# Fitting a helical minibinder to CutA

This site on the bacterial divalent-cation tolerance protein CutA poses a problem of mixed chemistry. A small hydrophobic patch lies across helices, surrounded by lysines and acidic side chains. A binder has to cover the nonpolar surface while giving any charged group it buries a partner that makes up for lost water.

The target sequence is: MGNKAGYILVYTTVAKRSDAEKIAEFLDGKKLSACTQIVGPITSVCRWRGKLEKSKEWLCGIKTKIALYKNVEKVLKAIHPYELPEIVAIPIIKGSREYLEWMEGEI

The starting design, an 87-residue minibinder with four helices, is: GEEEERRRRLREALARIAEDVERKARERGLDLSDPEALAALIKEALDEAIRRGVPVSPEDLRNYVMFALADYLPDPEKRYEFFRLAQ

Co-folded model of the target and the binder:
Amino acid sequence: MGNKAGYILVYTTVAKRSDAEKIAEFLDGKKLSACTQIVGPITSVCRWRGKLEKSKEWLCGIKTKIALYKNVEKVLKAIHPYELPEIVAIPIIKGSREYLEWMEGEI
Amino acid sequence: GEEEERRRRLREALARIAEDVERKARERGLDLSDPEALAALIKEALDEAIRRGVPVSPEDLRNYVMFALADYLPDPEKRYEFFRLAQ
Repeated sequence: MGNKAGYILVYTTVAKRSDAEKIAEFLDGKKLSACTQIVGPITSVCRWRGKLEKSKEWLCGIKTKIALYKNVEKVLKAIHPYELPEIVAIPIIKGSREYLEWMEGEI
Repeated sequence: GEEEERRRRLREALARIAEDVERKARERGLDLSDPEALAALIKEALDEAIRRGVPVSPEDLRNYVMFALADYLPDPEKRYEFFRLAQ
């Protein structure tokens, strides 16, 4: 499978598991995600406005392709419960051929 | 900030659309737990609101409303159907 298609894992986090599940369902329905994995609870330790904050969150791992990143970002910004959501993409440098073919067919 | 104001406008528009959808469902005897009926009523209400002009991106409003009002459908399979229909 050619690397010019490019696949990515997009991360975002939410404070409630139910919100993570709704995000996963919404992205699947729009064919913007081949699979969204939900990991949680996680502990997020971040400095915010000079103060170290510690919070419990659920992490969404959204498997999609580079060509869809802008659509995923736009959708997340519209539906995400946070005013300023974390939205970052990590390249999938390699994957098994059969798995990447499956991903392409789902999005 | 501007982002806070945008989200406030989305919430206000959602409230009006949800009220319109519920009213139409009652008047027409339609069941909001039916994904097809819900999608059709939301599309009608959204098209009317967008046509009159909204102070937010129409695409953002469509996504926000579809996501929020999917709560009428507690069954995950019905929510999947609804999200595909509401494209």

All structures and effects described here come from computational assessment of the interface, with no experimental measurement. Each variant is built from the current lead, the best design so far, and compared with it. Target residues are always marked as the target's or CutA's; all others belong to the binder.

## The hydrophobic patch and its charged rim

The first variant changes helix 3, with leucine in place of Glu59, phenylalanine in place of Tyr64 and glutamate in place of Asp71. Glu59 and Asp71 form salt bridges with target Lys74 and Lys22, respectively, while Tyr64 grazes target Ala78 and Ile79. Predicted affinity is far lower, and the binder cannot be placed reliably. Leucine cannot form a salt bridge, and the longer glutamate may misplace its charge, but these effects cannot be separated.

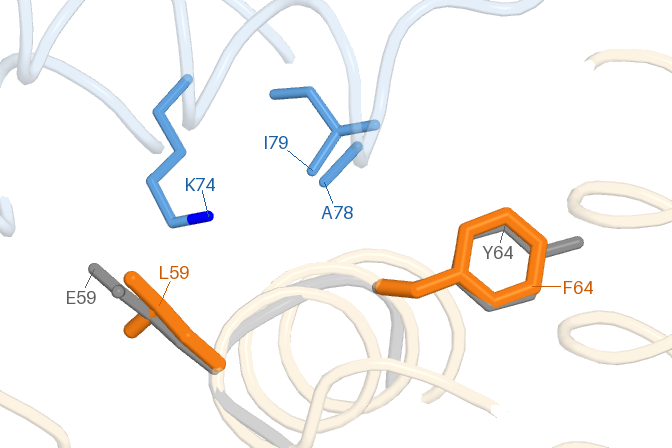
Leucine in place of Glu59 and phenylalanine in place of Tyr64 are overlaid on the earlier pose, with old side chains gray, new ones orange, and target Lys74, Ala78 and Ile79 blue. Here and below, any dashes link polar atoms that lie close in one sampled model; only those that persist from model to model count as bonds in the text.

Next come tyrosine in place of Glu3, alanine in place of Phe83 and serine in place of Arg84. Glu3 rests against target Glu83, Phe83 against target Glu25 and Phe26, and Arg84 against target Gly29. The variant scores far below the current lead and yields no dependable model of the complex. One plausible cause is that alanine leaves bare the surface that an aromatic ring covers.

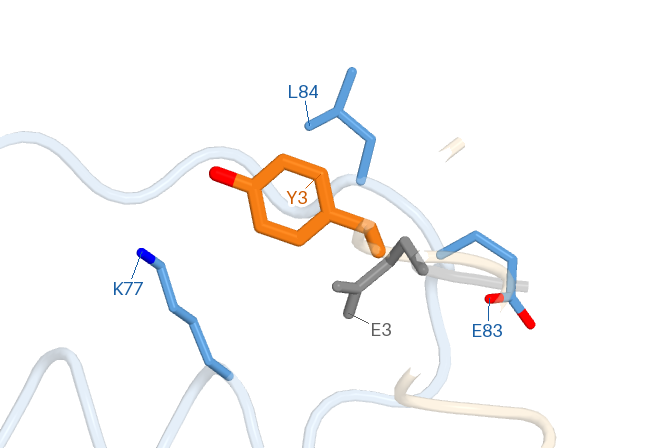
Tyrosine in place of Glu3 is shown with target Lys77, Glu83 and Leu84.

Another variant has aspartate in place of both Glu4 and Ser57, and leucine in place of both Tyr64 and Ala86. Glu4 makes a backbone hydrogen bond to target Glu83 despite their like charges. Ser57 brushes target Lys74, Tyr64 skims target Ala78 and Ile79, and Ala86 has no lasting contact. These mutations are predicted to impair binding severely. The binder's placement becomes uncertain, and the original contacts point to no single cause.

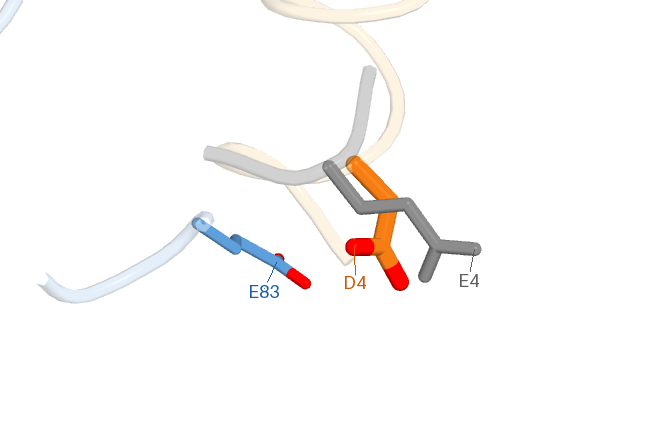
Aspartate in place of Glu4 is overlaid on the earlier pose beside target Glu83.

Serine in place of Glu59 and arginine in place of Asp60 alter the acids that pair with target Lys74. They come with aspartate in place of Lys78, which has no stable contact, and arginine in place of Tyr80, which just reaches target Asp28. Predicted affinity is about the same, so the starting design remains the current lead. The bridges to target Lys74 vanish, as does Arg6's hydrogen bond to the backbone of target Lys77. However, Arg60 bonds to that backbone, and Arg80 meets target Glu25 and pairs with target Asp28. Gains and losses may cancel.

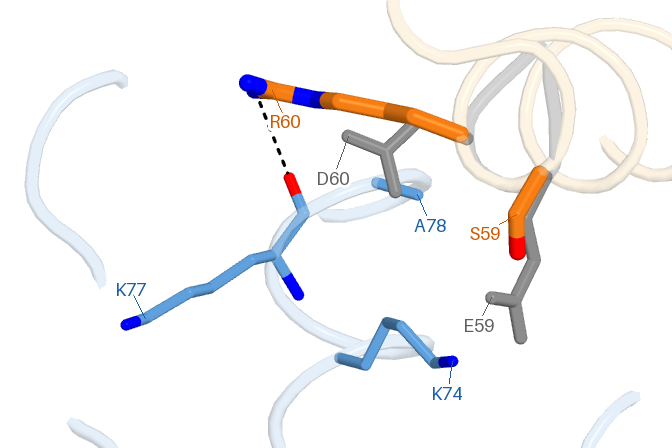
Arginine in place of Asp60 and serine in place of Glu59 appear with target Lys74, Lys77 and Ala78.

The next combination is proline in place of Glu4, glutamate in place of both Asp60 and Arg79, and tyrosine in place of Phe83. Glu4 contacts target Glu83, Asp60 pairs with target Lys74, Arg79 pairs with target Glu25, and Phe83 covers target Glu25 and Phe26. This is expected to be a much weaker binder, and its docking is unresolved. Glu79 may repel target Glu25, while proline, lacking a backbone NH, could disturb the hydrogen bond at position 4.

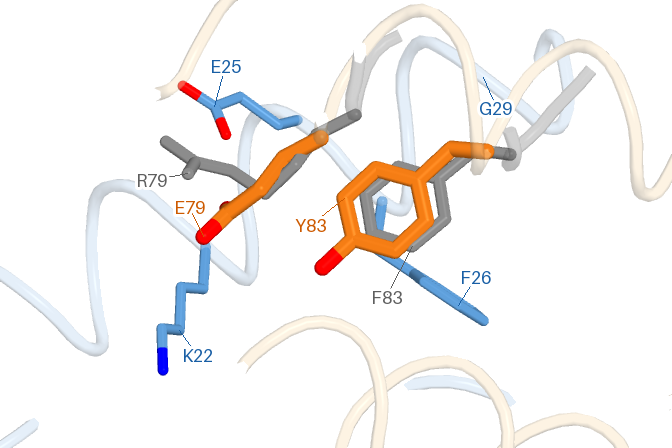
Tyrosine in place of Phe83 and glutamate in place of Arg79 appear with target Lys22, Glu25, Phe26 and Gly29.

Phe67 nestles among target Lys22, Ile23, Phe26 and Ile79. Tyrosine in place of Phe67 is tested with aspartate in place of Arg7, which bonds to the backbone of target Lys77 and His80, and tryptophan in place of Asp60, a partner of target Lys74. Together they are expected to reduce affinity sharply. No trustworthy structure emerges, but burying a hydroxyl in a nonpolar hollow could be costly, as could losing the polar links.

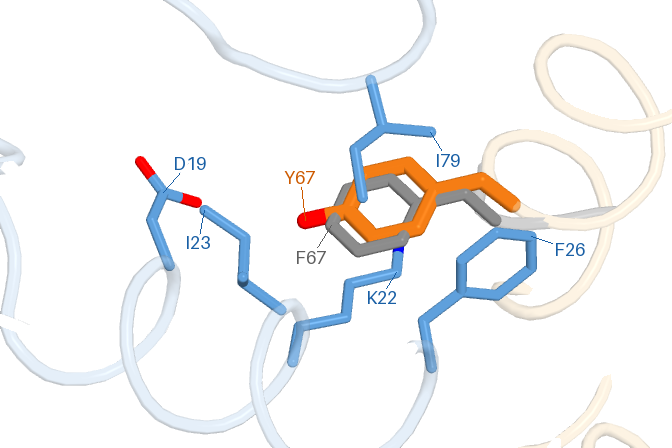
Tyrosine in place of Phe67 is shown among target Asp19, Lys22, Ile23, Phe26 and Ile79.

## The acidic edge facing helix 4

One variant carries alanine in place of Asp20 and phenylalanine in place of both Leu69 and Tyr80. Of the original residues, only Tyr80 reaches CutA, lightly touching its Asp28. Predicted affinity is far lower, with no reliable arrangement of the two chains. So faint a contact does not explain so large a loss; an effect on the binder's own fold is possible.

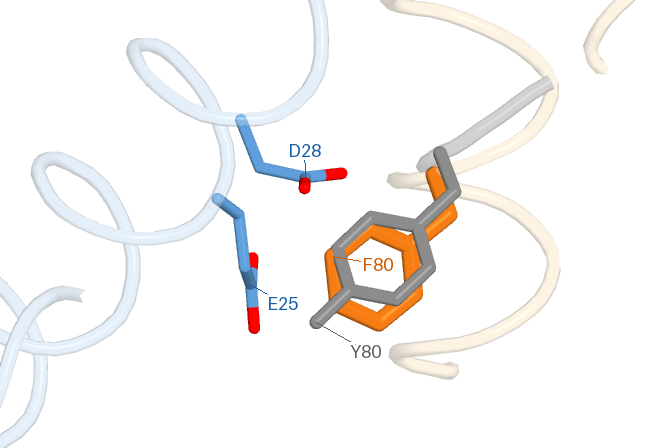
Phenylalanine in place of Tyr80 is drawn with target Glu25 and Asp28.

Arginine in place of both Asp60 and Tyr80 returns, now with serine in place of Met66. Asp60 pairs with target Lys74, Tyr80 grazes target Asp28, and Met66 lies against target Phe26. The variant scores far below the current lead, and its binding geometry is uncertain. Both arginines appear in the earlier neutral variant, so suspicion falls on the loss of methionine's nonpolar bulk, although the other accompanying mutations differ too.

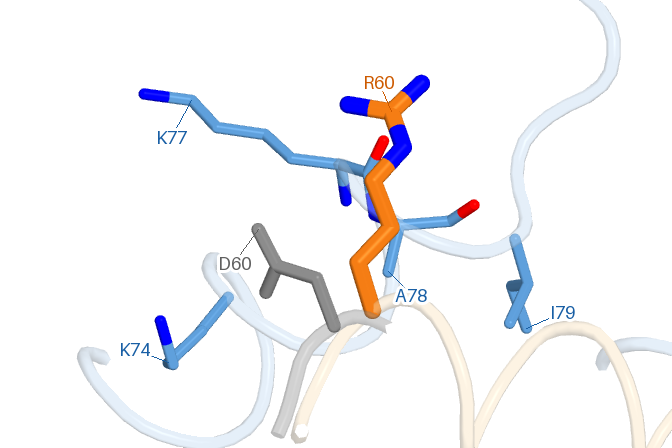
Arginine in place of Asp60 is overlaid on the earlier pose near target Lys74, Lys77, Ala78 and Ile79.

Arginine in place of Tyr80, beside target Asp28, is then paired with glutamine in place of Arg6, which bonds to the backbone of target Lys77. The pair is predicted to improve binding, and this variant becomes the current lead. Gln6 makes no lasting contact, while Arg80 lies along target Glu25. Moving positive charge away from a target lysine and toward an acidic edge may help, though neither mutation is tested alone.

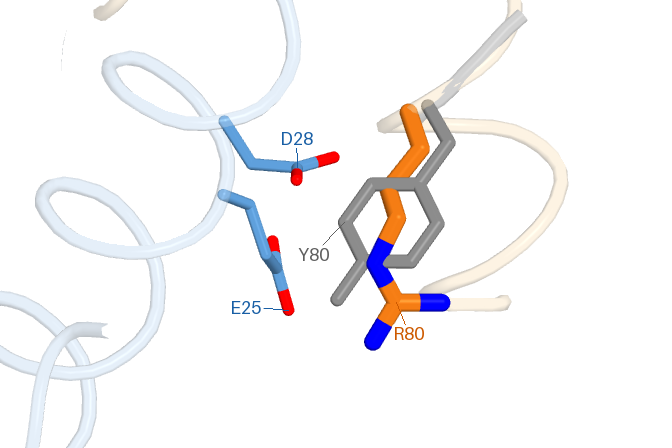
Arginine in place of Tyr80 is drawn with target Glu25 and Asp28.

On this background come valine in place of Ile42, glutamine in place of Arg80 and tryptophan in place of Phe83. Ile42 has no stable contact, Arg80 meets target Glu25, and Phe83 covers target Glu25, Phe26 and Gly29. Predicted affinity is higher, and all three mutations carry forward. Gln80 hydrogen-bonds to target Asp28 and the backbone of target Glu25. Trp83 covers target Glu25 and Phe26, while Arg84 loses touch with target Gly29. The broader ring and the new hydrogen bonds could both contribute.

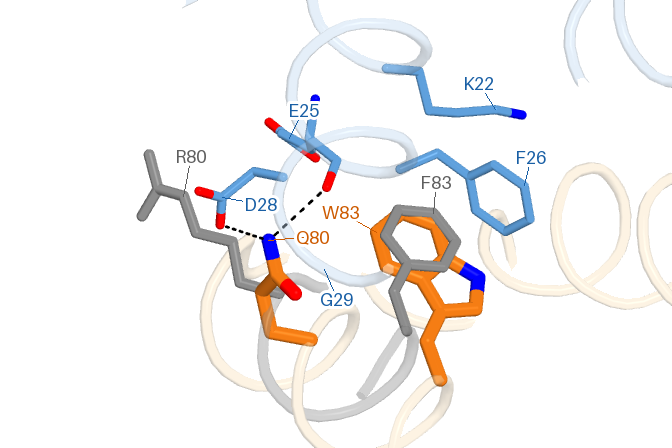
Tryptophan in place of Phe83 and glutamine in place of Arg80 appear with target Lys22, Glu25, Phe26, Asp28 and Gly29.

## The contact helices and the scaffold behind them

Lysine in place of Tyr64, which skims target Ala78 and Ile79, arrives with three mutations at positions lacking steady contact: asparagine in place of Ser33, alanine in place of Arg51 and phenylalanine in place of Leu69. The variant scores above the current lead and replaces it. Lys64 bonds to the backbone of target Ala78, and Glu3 gains a salt bridge to target Lys77, although Gln80 loses its bond to target Asp28. The new polar links may outweigh that loss. Phe69, seen earlier in a poorly scoring variant, is evidently tolerable here.

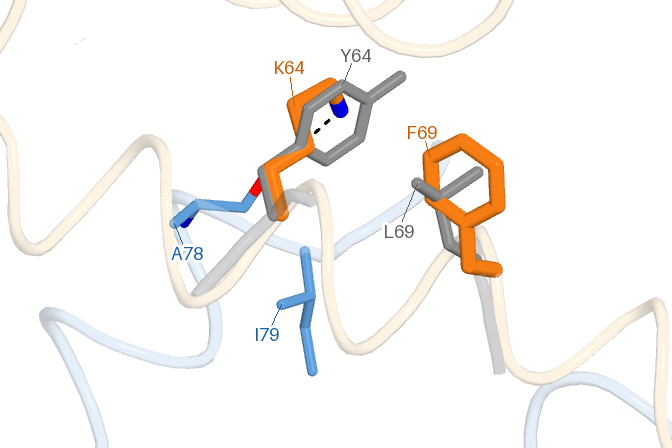
Lysine in place of Tyr64 and phenylalanine in place of Leu69 are shown with target Ala78 and Ile79.

The following variant has arginine in place of both Gln6 and Lys78, alanine in place of Asp47 and phenylalanine in place of Trp83. Among the replaced residues, only Trp83 steadily touches CutA, at its Glu25 and Phe26. The set is expected to reduce affinity and is dropped. Phe83 keeps those neighbours, but the links from Glu3 to target Lys77 and from Lys64 to target Ala78 disappear. The smaller ring or a shift in how the binder sits may be responsible.

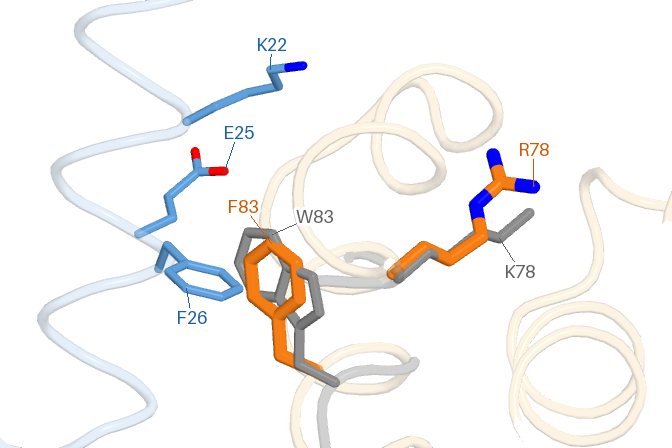
Phenylalanine in place of Trp83 and arginine in place of Lys78 appear with target Lys22, Glu25 and Phe26.

Next are methionine in place of Phe67, lysine in place of Arg79 and tyrosine in place of Gln80. Phe67 occupies the hydrophobic patch, Arg79 pairs with target Glu25, and Gln80 bonds to that glutamate's backbone. The result is expected to be a far weaker binder, with no well-defined position on CutA. Flexible methionine may fit less well than a flat ring, and lysine keeps arginine's charge without its hydrogen-bonding geometry.

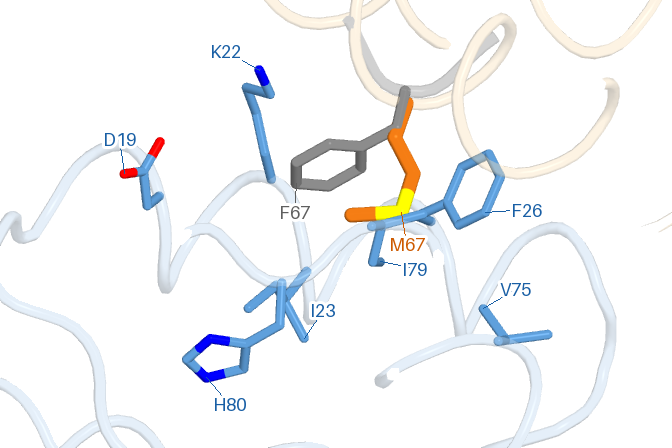
Methionine in place of Phe67 is overlaid on the earlier pose among target residues including Lys22, Ile23, Phe26 and Ile79.

Tyrosine in place of Lys64 is combined with glutamine in place of Met66. Lys64 bonds to the backbone of target Ala78, while Met66 now only brushes target Phe26. Predicted affinity is much lower. Tyr64 makes only glancing contact, and Glu3 loses its bridge to target Lys77, even as Gln66 meets target Phe26 and bonds to target Lys30. A polar residue at position 66 may cost more than its hydrogen bond returns, which would also fit the earlier serine variant.

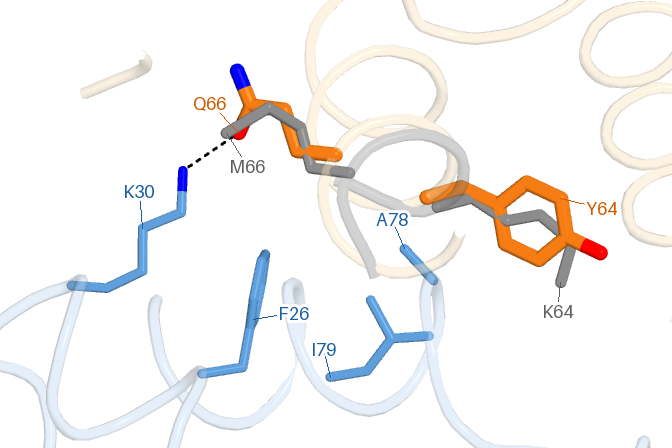
Tyrosine in place of Lys64 and glutamine in place of Met66 appear with target Phe26, Lys30, Ala78 and Ile79.

Alanine in place of Leu14 in helix 1, proline in place of Val54 in a loop and arginine in place of Lys78 in helix 4 all alter residues without stable target contacts. They are expected to enhance affinity and enter the current lead together. The new side chains also stay off CutA, yet Pro76 now rests against target Glu25, and Gln80 regains its bond to target Asp28. The effect is presumably indirect, perhaps through a repositioning of helix 4.

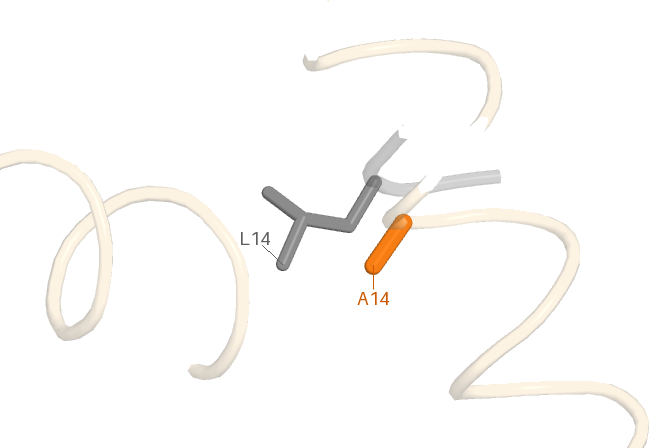
Alanine in place of Leu14 is shown with no target residue near enough to draw.

## Around CutA's Lys22, Glu25 and Phe26

A further variant has lysine in place of both Glu59 and Arg79, tryptophan in place of Phe67 and asparagine in place of Asp71. Glu59 touches target Lys74, and Phe67 fills the hydrophobic patch. Asp71 and Arg79 pair with target Lys22 and Glu25, respectively. The mutations are predicted to impair binding greatly, leaving no credible docked model. Tryptophan may be too large here, and removing acids beside target lysines probably adds a penalty.

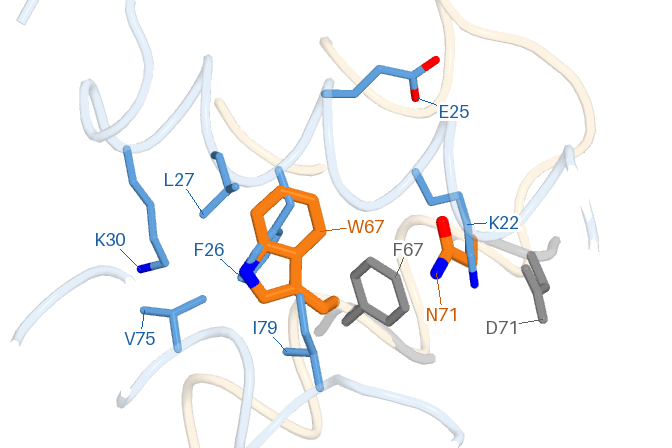
Tryptophan in place of Phe67 and asparagine in place of Asp71 are overlaid on the earlier pose near target residues including Lys22, Phe26 and Ile79.

Three earlier residues return together: tyrosine in place of Lys64, arginine in place of Gln80 and phenylalanine in place of Trp83. In the current lead, Lys64 only grazes target Ala78 and Ile79, Gln80 bonds to target Glu25 and Asp28, and Trp83 covers target Glu25 and Phe26. This variant scores far below it. Tyr64 and Phe83 keep similar contacts, but Arg80 meets target Glu25 without glutamine's hydrogen bonds, and Pro76 loses its contact. Elsewhere, Arg7 switches backbone partners and Met66 settles against target Phe26. A looser fit of helix 4 is a plausible explanation.

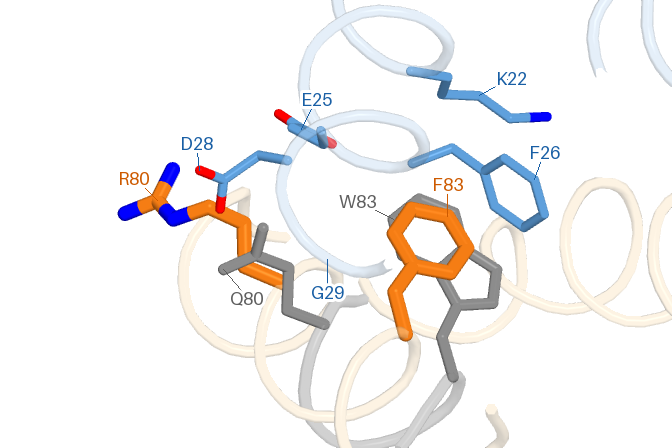
Phenylalanine in place of Trp83 and arginine in place of Gln80 appear with target Lys22, Glu25, Phe26, Asp28 and Gly29.

Histidine in place of Glu59 accompanies methionine in place of both Phe67 and Arg79. The original residues contact target Lys74, the hydrophobic patch, and target Lys22 and Glu25, respectively. Predicted affinity is far lower, and the complex cannot be modelled with confidence. Losing both the ring at position 67 and the salt bridge at position 79 is a likely cause, though their shares are unknown.

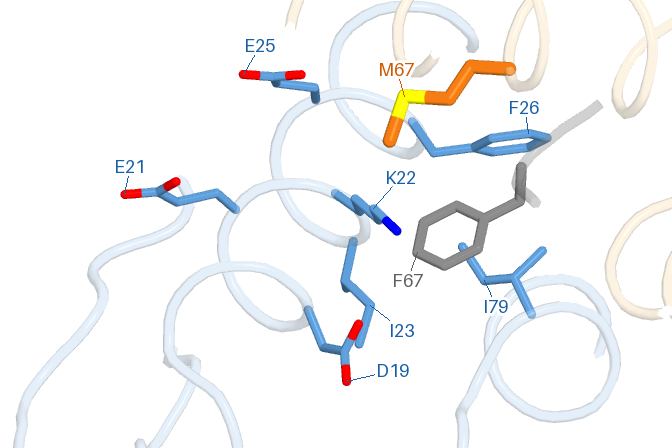
Methionine in place of Phe67 is shown among target residues including Lys22, Ile23, Phe26 and Ile79.

Another combination is glutamate in place of Asn63 and tyrosine in place of both Pro76 and Trp83. Asn63 touches target Phe26 and bonds to target Lys30, Pro76 meets target Glu25, and Trp83 spans target Glu25 and Phe26. The variant is expected to be a much weaker binder. Glu63 gains a salt bridge to target Lys30 and Tyr76 bonds to target Asp28, but Gln80 loses that partner and Tyr83 covers only target Phe26. The new polar pairs may not repay the reduced coverage and the cost of placing a charge against an aromatic ring.

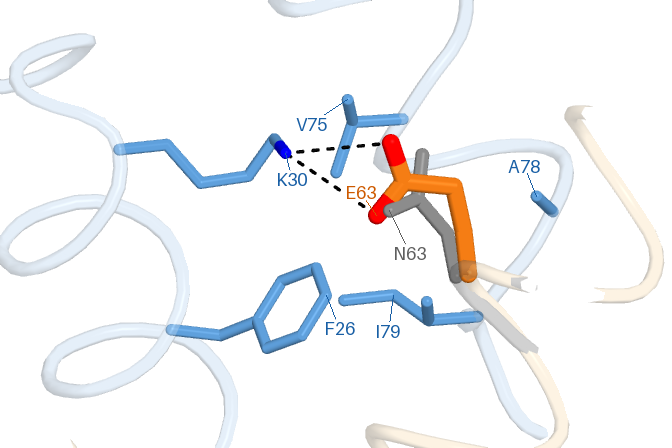
Glutamate in place of Asn63 is drawn with target Phe26, Lys30, Val75, Ala78 and Ile79.

## The interface as a whole

The best design is the variant that introduces Ala14, Pro54 and Arg78. It also inherits Gln6, Asn33, Val42, Ala51, Lys64, Phe69, Gln80 and Trp83. It scores far above the starting design, and its interface is modelled with confidence.

Its sequence is: GEEEEQRRRLREAAARIAEDVERKARERGLDLNDPEALAALVKEALDEAIARGPPVSPEDLRNKVMFAFADYLPDPERRQEFWRLAQ

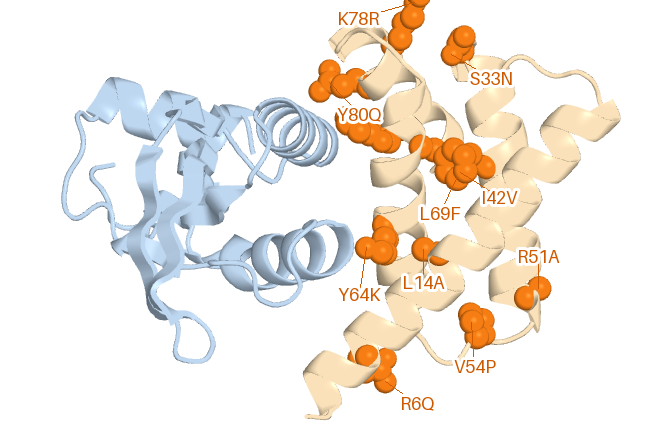
The whole final complex shows the target in pale blue and the binder in pale orange, with side chains that differ from the start as orange spheres.

Because mutations always come in groups, preferences at single positions remain inferences. The predictions favor an aromatic centre, with Phe67 among target Lys22, Ile23, Phe26 and Ile79, and a broad Trp83 over target Glu25 and Phe26. Beside it they favor neutral hydrogen-bonding side chains: Asn63 for target Lys30, and Gln80 for target Asp28 and the backbone of target Glu25. At the rim they favor complementary charges, with Glu3, Asp60 and Asp71 meeting target Lys77, Lys74 and Lys22, and Arg11 and Arg79 meeting target Glu83 and Glu25.

The predictions disfavor combinations that replace Phe67, shrink the side chain at position 83, make position 66 polar, or disturb Asp71 or Arg79, even conservatively. An added salt bridge or hydrogen bond does not guarantee higher predicted affinity, while mutations away from the target can raise it, probably by changing how the contact helices sit.